# Side-chain choices for a minibinder against a DUF1259 protein

The binder covered two loops of a DUF1259 domain-containing protein from Actinomycetota. Both were rich in hydrophobic residues, each carried a tryptophan, and a positively charged stretch of helix lay alongside.

Target sequence: MATQHTRDVELPYPYPVVLDAIARSAPTAGITVNTVDPARGMVFGVRSMSMFSWGENVTMQLGQTAPTAPTQLRITSALAFGLVDWGRNRKNVDAVLAALTAFLDQHAAAARLA

Starting 84-residue minibinder: MTRDELKDLIRDFLRAIEEDPEKYADNAEAFLEFLEERLGDGDLARRVFEAQRRLMAEIGPANAPKSFEEYIDFLYERLKKLEQ

Folding the sequences together gives this model.
């Protein structure tokens, strides 16, 4: 029985654009952002408890192979407490990615890489 | 219902989540509908649902169950109280 869900994606935007977009869009996915660490390329947040969960820790780790390369993003949602995953980890990852891509489409189109 | 029957029921729902997360993941209505269909007893289905609701309301994060067996114990205890 899994206690976390991880998704790796490549985004056709520069690293600082994606970092800003994550920080601005994660709250619309229901994530309370606690840490933005630009030096390490990490955004950390939490989702509060529900009828099926005592909450999840959500980590967004950014990387790039070169300053003008597409941004690598790893999103991980893991149970903060308990051992039974009722599917909220996958929902959190899906919601973050959906909110992020919508934000990038609406607000960062000029920064999109070829 | 027995503890073993409750355990199997919860495992079956967790499997339903794995097979169709769009419908079942973190979805209270789907959980209740699943219980109604599997148990064929609306009153029992509502008591299992209420036991889960009470478990989450009464057990804070610091006291979250440390194993699936402990989770079933917490749930079953509440189910039995509702049957009194």
């Amino acid at each position: 029985m899994a206690t976390q869900h991880t998704r790796d994606v490549e985004l056709p935007y520069p690293y600082p654009v994606v970092l800003d977009a994550i920080a601005r869009s994660a709250p619309t996915a229901g994530i309370t952002v606690n840490t933005v660490d630009p030096a390490r390329g990490m955004v950390f947040g939490v989702r509060s408890m529900s009828m099926f969960s005592w909450g999840e820790n959500v980590t967004m780790q950014l990387g790039q192979t070169a300053p003008t390369a597409p941004t690598q993003l790893r999103i991980t949602s893991a149970l903060a407490f308990g051992l039974v995953d009722w599917g909220r980890n996958r929902k959190n990852v899906d919601a973050v990615l959906a909110a992020l891509t919508a934000f990038l489409d609406q607000h960062a189109a000029a920064a999109r890489l070829a | 219902m027995t503890r073993d029957e409750l355990k199997d029921l919860i495992r079956d729902f967790l499997r339903a989540i794995e097979e169709d997360p769009e419908k079942y993941a973190d979805n209270a209505e789907a959980f209740l509908e699943f219980l109604e269909e599997r148990l064929g007893d609306g009153d029992l289905a509502r008591r299992v649902f209420e036991a889960q609701r009470r478990l989450m309301a009464e057990i804070g994060p610091a006291n979250a169950p440390k194993s699936f067996e402990e989770y079933i114990d917490f749930l079953y205890e509440r189910l039995k109280k509702l049957e009194q």

On the target, one loop presented Met51, Phe52 and Trp54, the other Phe81, Val84 and Trp86, and the helix Arg88, Arg90 and Lys91. All structures and effects below were predicted by a structural model and, though plausible, were never checked experimentally. Each trial was made from and compared with the parent sequence, meaning the best design up to that point.

## Trial 1: Gly60Trp/Ala64Met

In the binder loop after helix 3, Gly60 grazed target Trp54, and Ala64 rested against target Trp54 and Phe81. With both enlarged, the design was expected to be a weaker binder. It could not be placed reliably on the target. Crowding or the loss of glycine's backbone freedom may have distorted the loop.

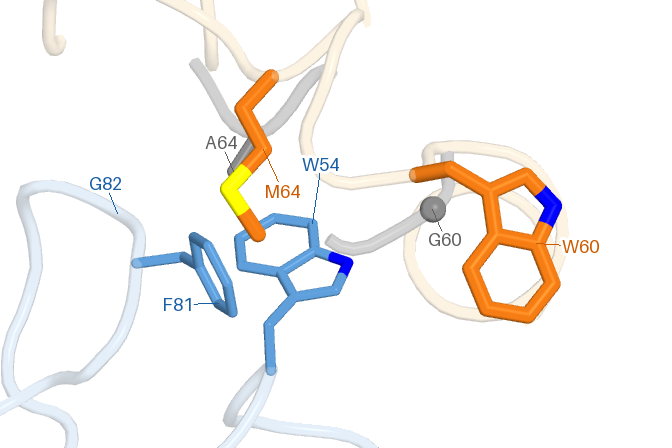
Gly60Trp/Ala64Met, with old side chains gray, new ones orange, and target Trp54, Phe81 and Gly82 blue. Only one of the repeated predictions is pictured each time, with dashes for its possible hydrogen bonds; a bond that most other predictions lack is treated as absent in the text.

## Trial 2: Ile59Val/Pro61Val

In the same loop, Ile59 touched target Trp54 and made a backbone hydrogen bond to it, while Pro61 met target Trp54 and Phe81. The prediction was a weaker binder, with no dependable binding geometry. Removing proline may have loosened the loop, although this trial could not separate the substitutions.

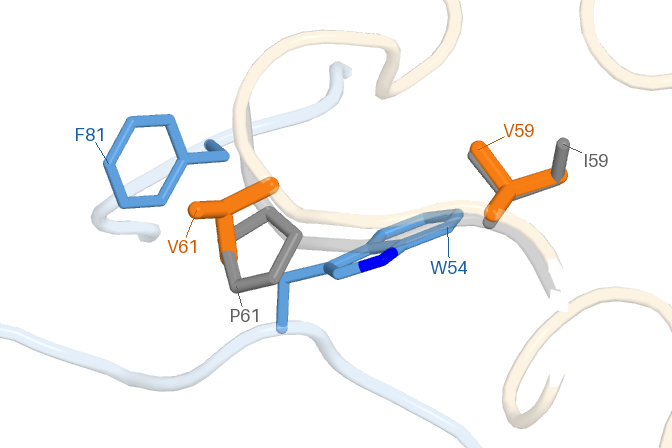
Ile59Val/Pro61Val beside target Trp54 and Phe81.

## Trial 3: Leu14Asn/Gln52Ser

Leu14 in binder helix 1 contacted target Met1, Val84 and Trp86. Gln52 in helix 3 lay against target Met51, Phe52 and Trp86, hydrogen bonding to the Met51 backbone. This variant was expected to be a much weaker binder, and its placement was uncertain. Asparagine probably suited the greasy patch poorly, and serine may have been too short to bridge the target's loops.

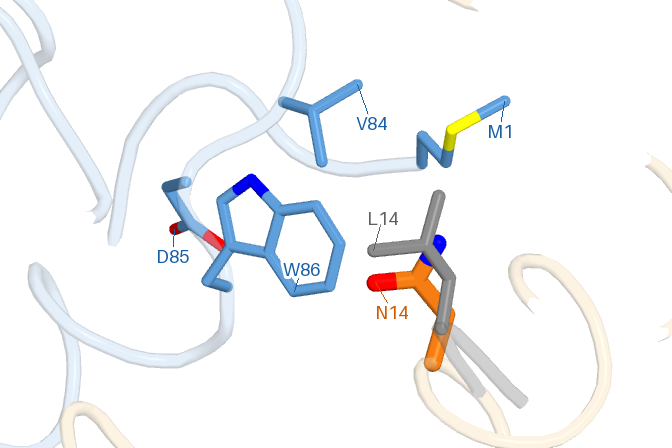
Leu14Asn with target Met1, Val84, Asp85 and Trp86.

## Trial 4: Met56Ile/Ala62Gln

Met56 in binder helix 3 touched target Met51, Ser53 and Trp54, whereas binder loop residue Ala62 had no consistent partner. Together the substitutions gave what was expected to be a stronger binder, and both entered the parent sequence.

Ile56 kept those contacts and added target Phe52 and a backbone hydrogen bond to Trp54, while Gln62 only brushed target Phe81. Binder Phe31 also reached target Met51, though binder Asp26 lost its hydrogen bond to target Ser50. The branched isoleucine plausibly seated the target loop more snugly, but it was not tested alone.

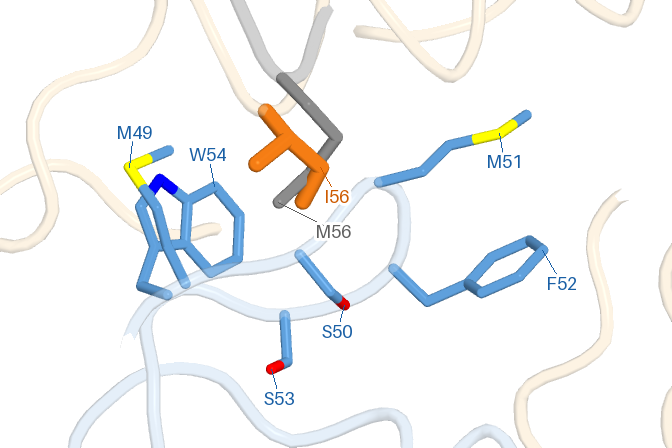
Met56Ile against the target loop from Met49 to Trp54.

## Trial 5: Phe49Met

Phe49 in binder helix 3 leaned on target Met51. Methionine here was expected to make a weaker binder. The contact survived, and binder Asp26 even gained a salt bridge to target Arg88. A rigid aromatic face may have supported the target's methionine better than another flexible chain did.

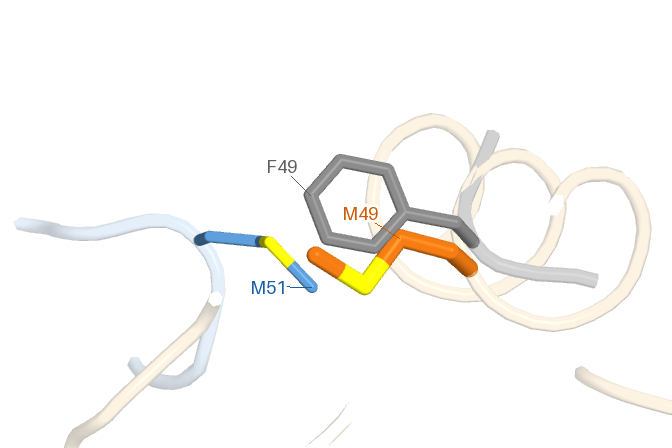
Phe49Met next to target Met51.

## Trial 6: Ile59Val

Binder Ile59, which held target Trp54 through packing and a backbone hydrogen bond, was now shortened on its own. The result was expected to be a stronger binder and became the parent sequence.

Val59 preserved both interactions, while target Trp86 gained packing from binder Ile10 and a hydrogen bond from binder Tyr71. The smaller side chain perhaps let the whole interface settle. This also pointed to Pro61Val as the liability in trial 2, although the parent sequence had since changed.

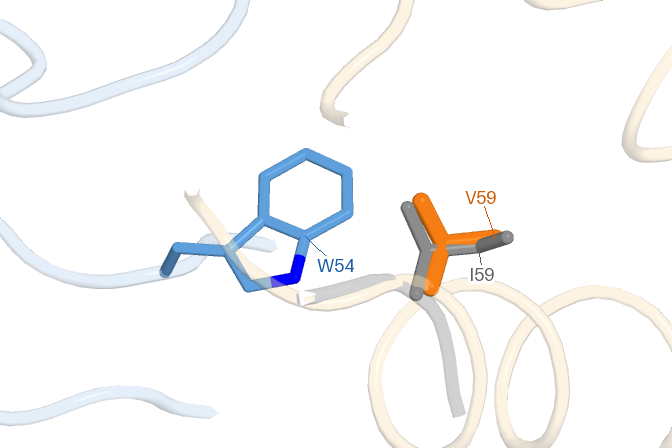
Ile59Val next to target Trp54.

## Trial 7: Phe49Tyr/Leu55Gly

Along binder helix 3, Phe49 supported target Met51 and Leu55 supported target Trp54. A far weaker binder was predicted. Tyr49 kept its partner, but Gly55 scarcely reached the tryptophan, and both Trp86 interactions from trial 6 disappeared. Glycine removes packing surface and tends to destabilize helices, making it the likelier, though unproven, cause.

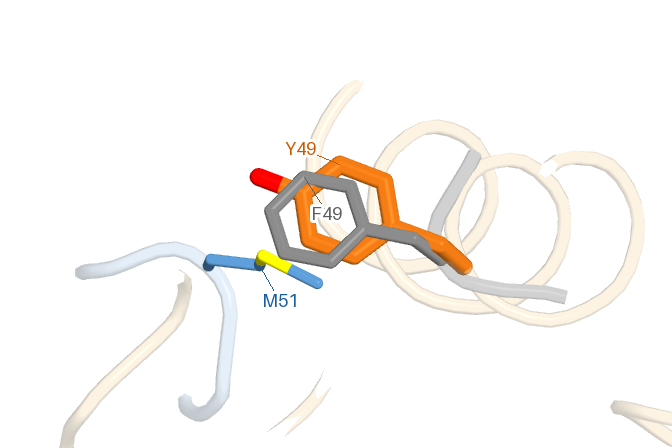
Phe49Tyr beside target Met51.

## Trial 8: Asp26Gln/Lys66Arg

Both sites lay in binder loops. Asp26 touched target Arg88 and shared a backbone-to-backbone hydrogen bond with target Trp86, while Lys66 skimmed target Leu83. The design was expected to be a much weaker binder, and no trustworthy complex emerged. Losing a negative charge beside the target's basic helix was one plausible reason.

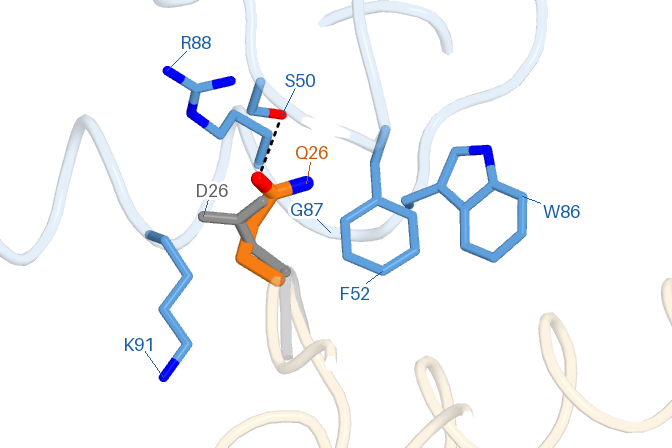
Asp26Gln among target Ser50, Trp86, Arg88 and Lys91.

## Trial 9: Pro21Tyr/Ala25Tyr

In the binder's first loop, Pro21 met target Arg90, and Ala25 nestled against target Gly87 and Lys91, with a backbone hydrogen bond to the latter. Two tyrosines were expected to yield a far weaker binder. The binding arrangement was unresolved, possibly because the rings could not fit where the chains approached so closely.

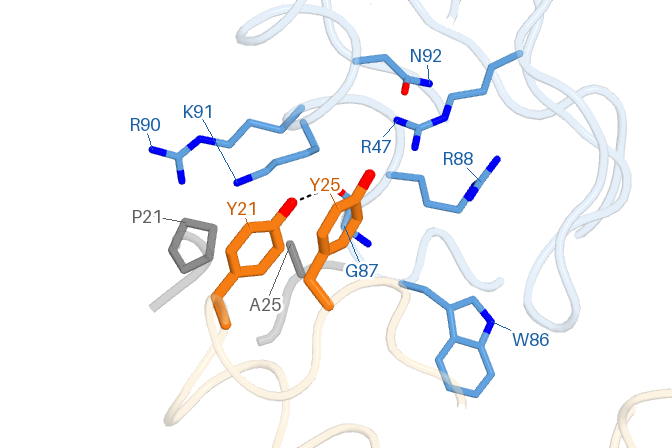
Pro21Tyr/Ala25Tyr near target Gly87, Arg90 and Lys91.

## Trial 10: Asp26Ala/Arg53Val

Binder Asp26 adjoined target Trp86 and Arg88, and Arg53 in helix 3 lightly touched target Met51. Modelling indicated a much weaker binder. Ala26 retained the backbone hydrogen bond and added target Lys91, and Val53 packed against target Met51. However, binder Phe31 and Gln52 lost target Phe52, and binder Ile10 lost target Trp86. As in trial 8, the missing carboxylate may have mattered, but neither trial isolated it.

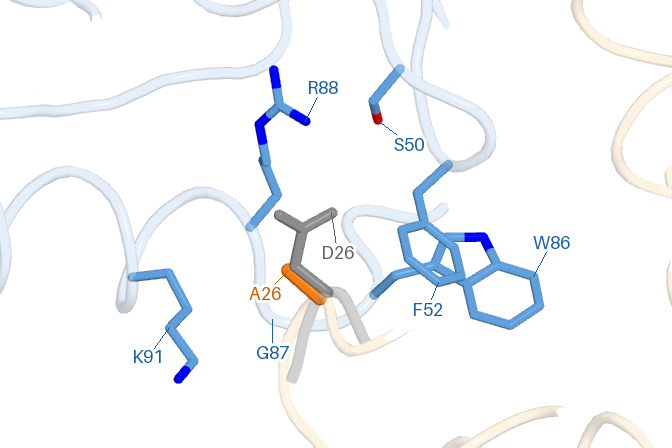
Asp26Ala with target Phe52, Trp86, Arg88 and Lys91.

## Trial 11: Leu14Ile/Ile56Met

Binder Leu14 touched target Met1, Val84 and Trp86, while binder Ile56 spanned target Met51 through Trp54. The pair of substitutions was expected to produce a much weaker binder. Ile14 no longer reached target Trp86, and Met56 gave up target Phe52 and the backbone hydrogen bond to Trp54. Since both sites stayed hydrophobic, shape seemed to be the issue.

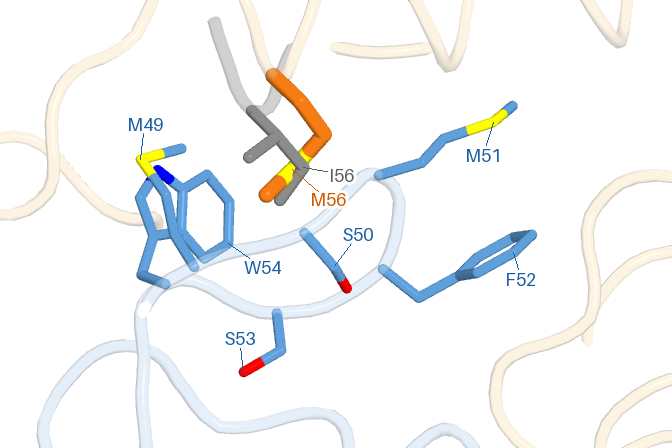
Ile56Met along target residues Met49 to Trp54.

## Trial 12: Ile56Val

This substitution trimmed one carbon from binder Ile56, which lay across target Met51 through Trp54. A weaker binder was expected. Val56 kept the backbone hydrogen bond but lost target Ser53, and binder Ile10 and Tyr71 let go of target Trp86. The site apparently favored isoleucine's length as well as its branching.

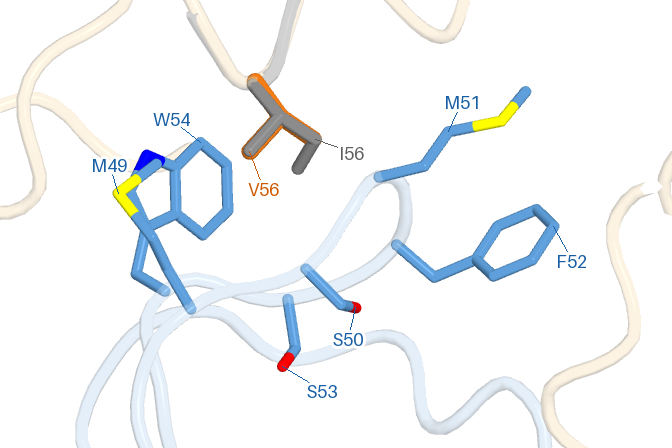
Ile56Val facing target residues Met49 to Trp54.

## Trial 13: Ala25Lys

Binder Ala25 sat against target Gly87 and Lys91. Lysine alone was enough to make this a far weaker binder in the prediction, with no reliable docking position. Repulsion from the basic helix was plausible, as was excess bulk, which would also fit the tyrosine in trial 9.

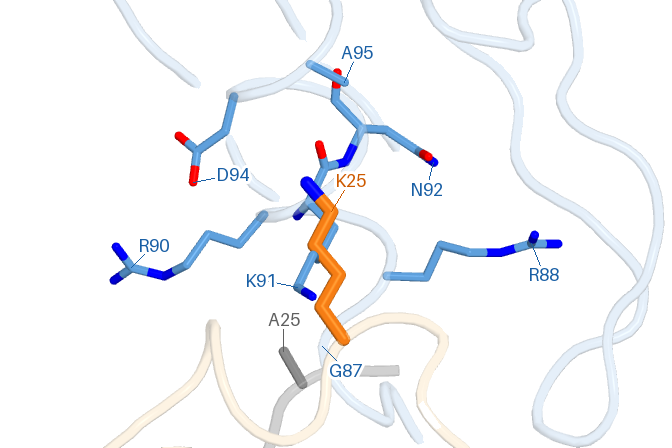
Ala25Lys, overlaid on the parent sequence's pose, near target Gly87, Arg88, Arg90 and Lys91.

## Trial 14: Ile17Val/Tyr71Ile

Ile17 in binder helix 1 touched target Trp86. Tyr71 in helix 4 hydrogen bonded to that tryptophan and packed against it and target Val84. The variant was expected to be a much weaker binder. Its contacts could not be assigned with confidence, but both substitutions probably thinned the pocket around Trp86, and isoleucine lacks tyrosine's hydroxyl.

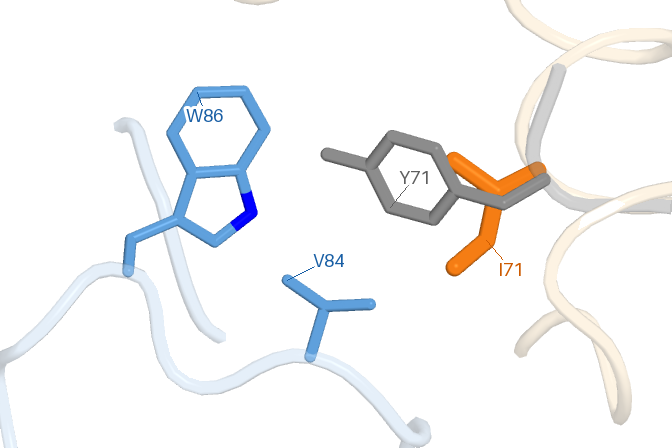
Tyr71Ile beside target Val84 and Trp86.

## Trial 15: Pro21Trp/Phe49Leu

Binder Pro21 rested on target Arg90, and binder Phe49 on target Met51. Replacing both was expected to leave a far weaker binder. Each new residue kept its partner, and Trp21 also reached target Lys91. That lysine gained a salt bridge to binder Asp26 but lost its packing and hydrogen bond with binder Ala25. The indole may have displaced the loop, and losing the ring at position 49 may have added to the cost.

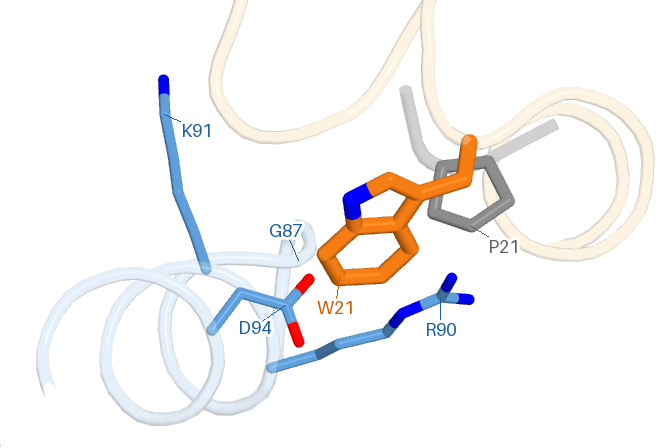
Pro21Trp with target Gly87, Arg90, Lys91 and Asp94.

## Trial 16: Ile56Met/Ser67Ile

Binder Ile56 covered target Met51 through Trp54, while binder loop residue Ser67 made glancing contact with target Leu83. The expectation was a much weaker binder. Ile67 remained peripheral, and Met56 again lacked the target Phe52 contact and the hydrogen bond to Trp54. Echoing trial 11, this strengthened the inference that isoleucine suited position 56.

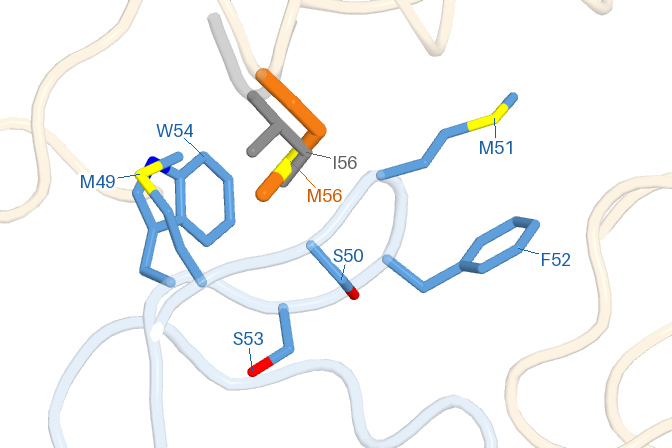
Ile56Met beside target Met51, Phe52, Ser53 and Trp54.

## Trial 17: Ala28Gln

Ala28 in binder helix 2 abutted target Phe52. With glutamine there, the design was expected to be a weaker binder. Gln28 added target Met51, but binder Ile10 and Tyr71 lost hold of target Trp86. The longer side chain may have gained local contact by nudging the rest of the interface apart.

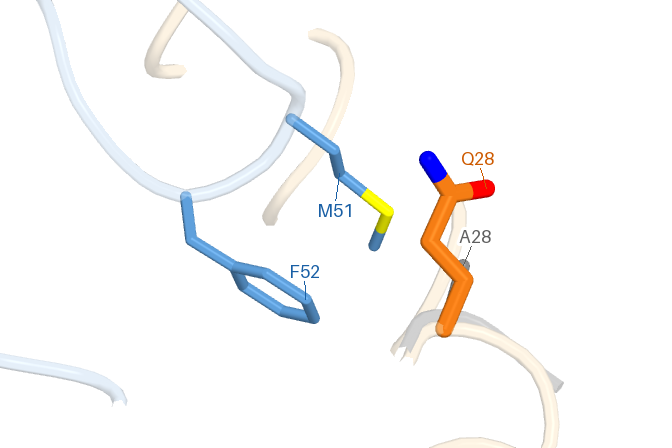
Ala28Gln against target Met51 and Phe52.

## Trial 18: Arg46Asp/Leu75Ile

Neither Arg46 in binder helix 3 nor Leu75 in helix 4 consistently touched the target. This variant was expected to be a stronger binder, so it became the parent sequence.

The new residues also stayed off the interface. Binder Arg53 now packed against target Met51, while binder Ala25 lost its hydrogen bond to target Lys91. These contacts did not clearly explain the gain, which might have reflected internal packing or overall charge.

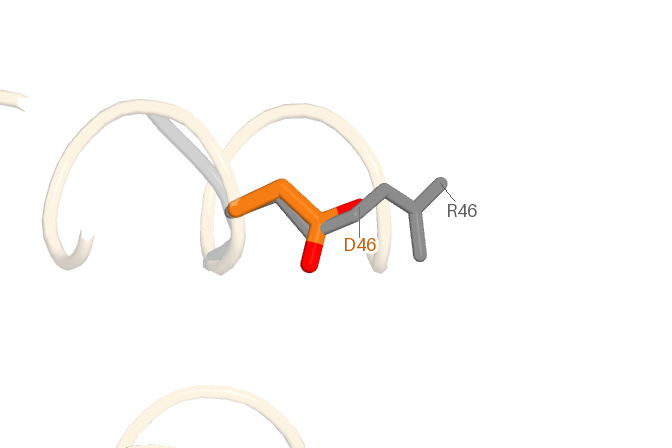
Arg46Asp, with no target residue near enough to draw.

## Trial 19: Lys23Arg/Ala28Pro

Binder loop residue Lys23 had no regular target partner, and binder Ala28 touched target Phe52. A much weaker binder was predicted. Arg23 stayed clear of the target, Pro28 met target Met51 and Phe52, and binder Ile10 lost target Trp86. Proline may have strained helix 2 or, like glutamine, taken up too much room.

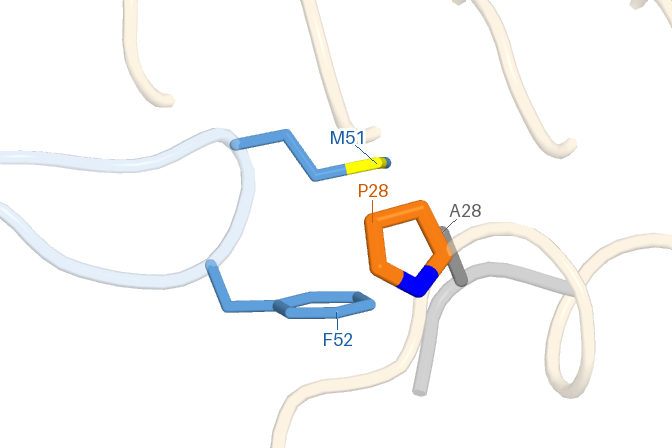
Ala28Pro beside target Met51 and Phe52.

## What this target wants from a binder

The best design came from trial 18 and carried Arg46Asp/Met56Ile/Ile59Val/Ala62Gln/Leu75Ile. It was expected to be a much stronger binder than the starting design.

Final sequence: MTRDELKDLIRDFLRAIEEDPEKYADNAEAFLEFLEERLGDGDLADRVFEAQRRLIAEVGPQNAPKSFEEYIDFIYERLKKLEQ

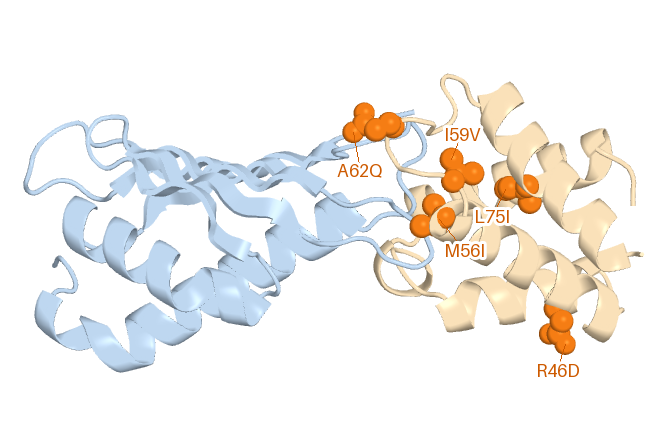
The final complex, with the target pale blue, the binder pale orange, and side chains that differ from the start as orange spheres.

The predictions favored closely fitted hydrophobic surroundings for both target tryptophans. Trp86 was enclosed by binder Ile10, Phe13, Leu14, Ile17, Phe31 and Tyr71, with hydrogen bonds from Tyr71 and the Asp26 backbone. Target Trp54 was cradled by binder Leu55, Ile56, Val59, Pro61, Ala64 and Pro65, with isoleucine preferred at 56 and the smaller valine at 59.

Around target Met51 and Phe52, the favored binder residues were an aromatic Phe49, a small Ala28 and a Gln52 long enough to hydrogen bond to the target backbone. Facing the basic helix, the binder kept compact Pro21 and Ala25 together with acidic Asp26 and Glu22, the last forming a salt bridge with target Arg90.

The predictions argued against bulky or positive residues at binder position 25 and, less directly because the substitutions came in pairs, against enlarging contact loop residues, removing their prolines or shrinking the lining of the Trp86 pocket. An extra local contact was no guarantee of stronger predicted binding, especially when the hold on either tryptophan loosened.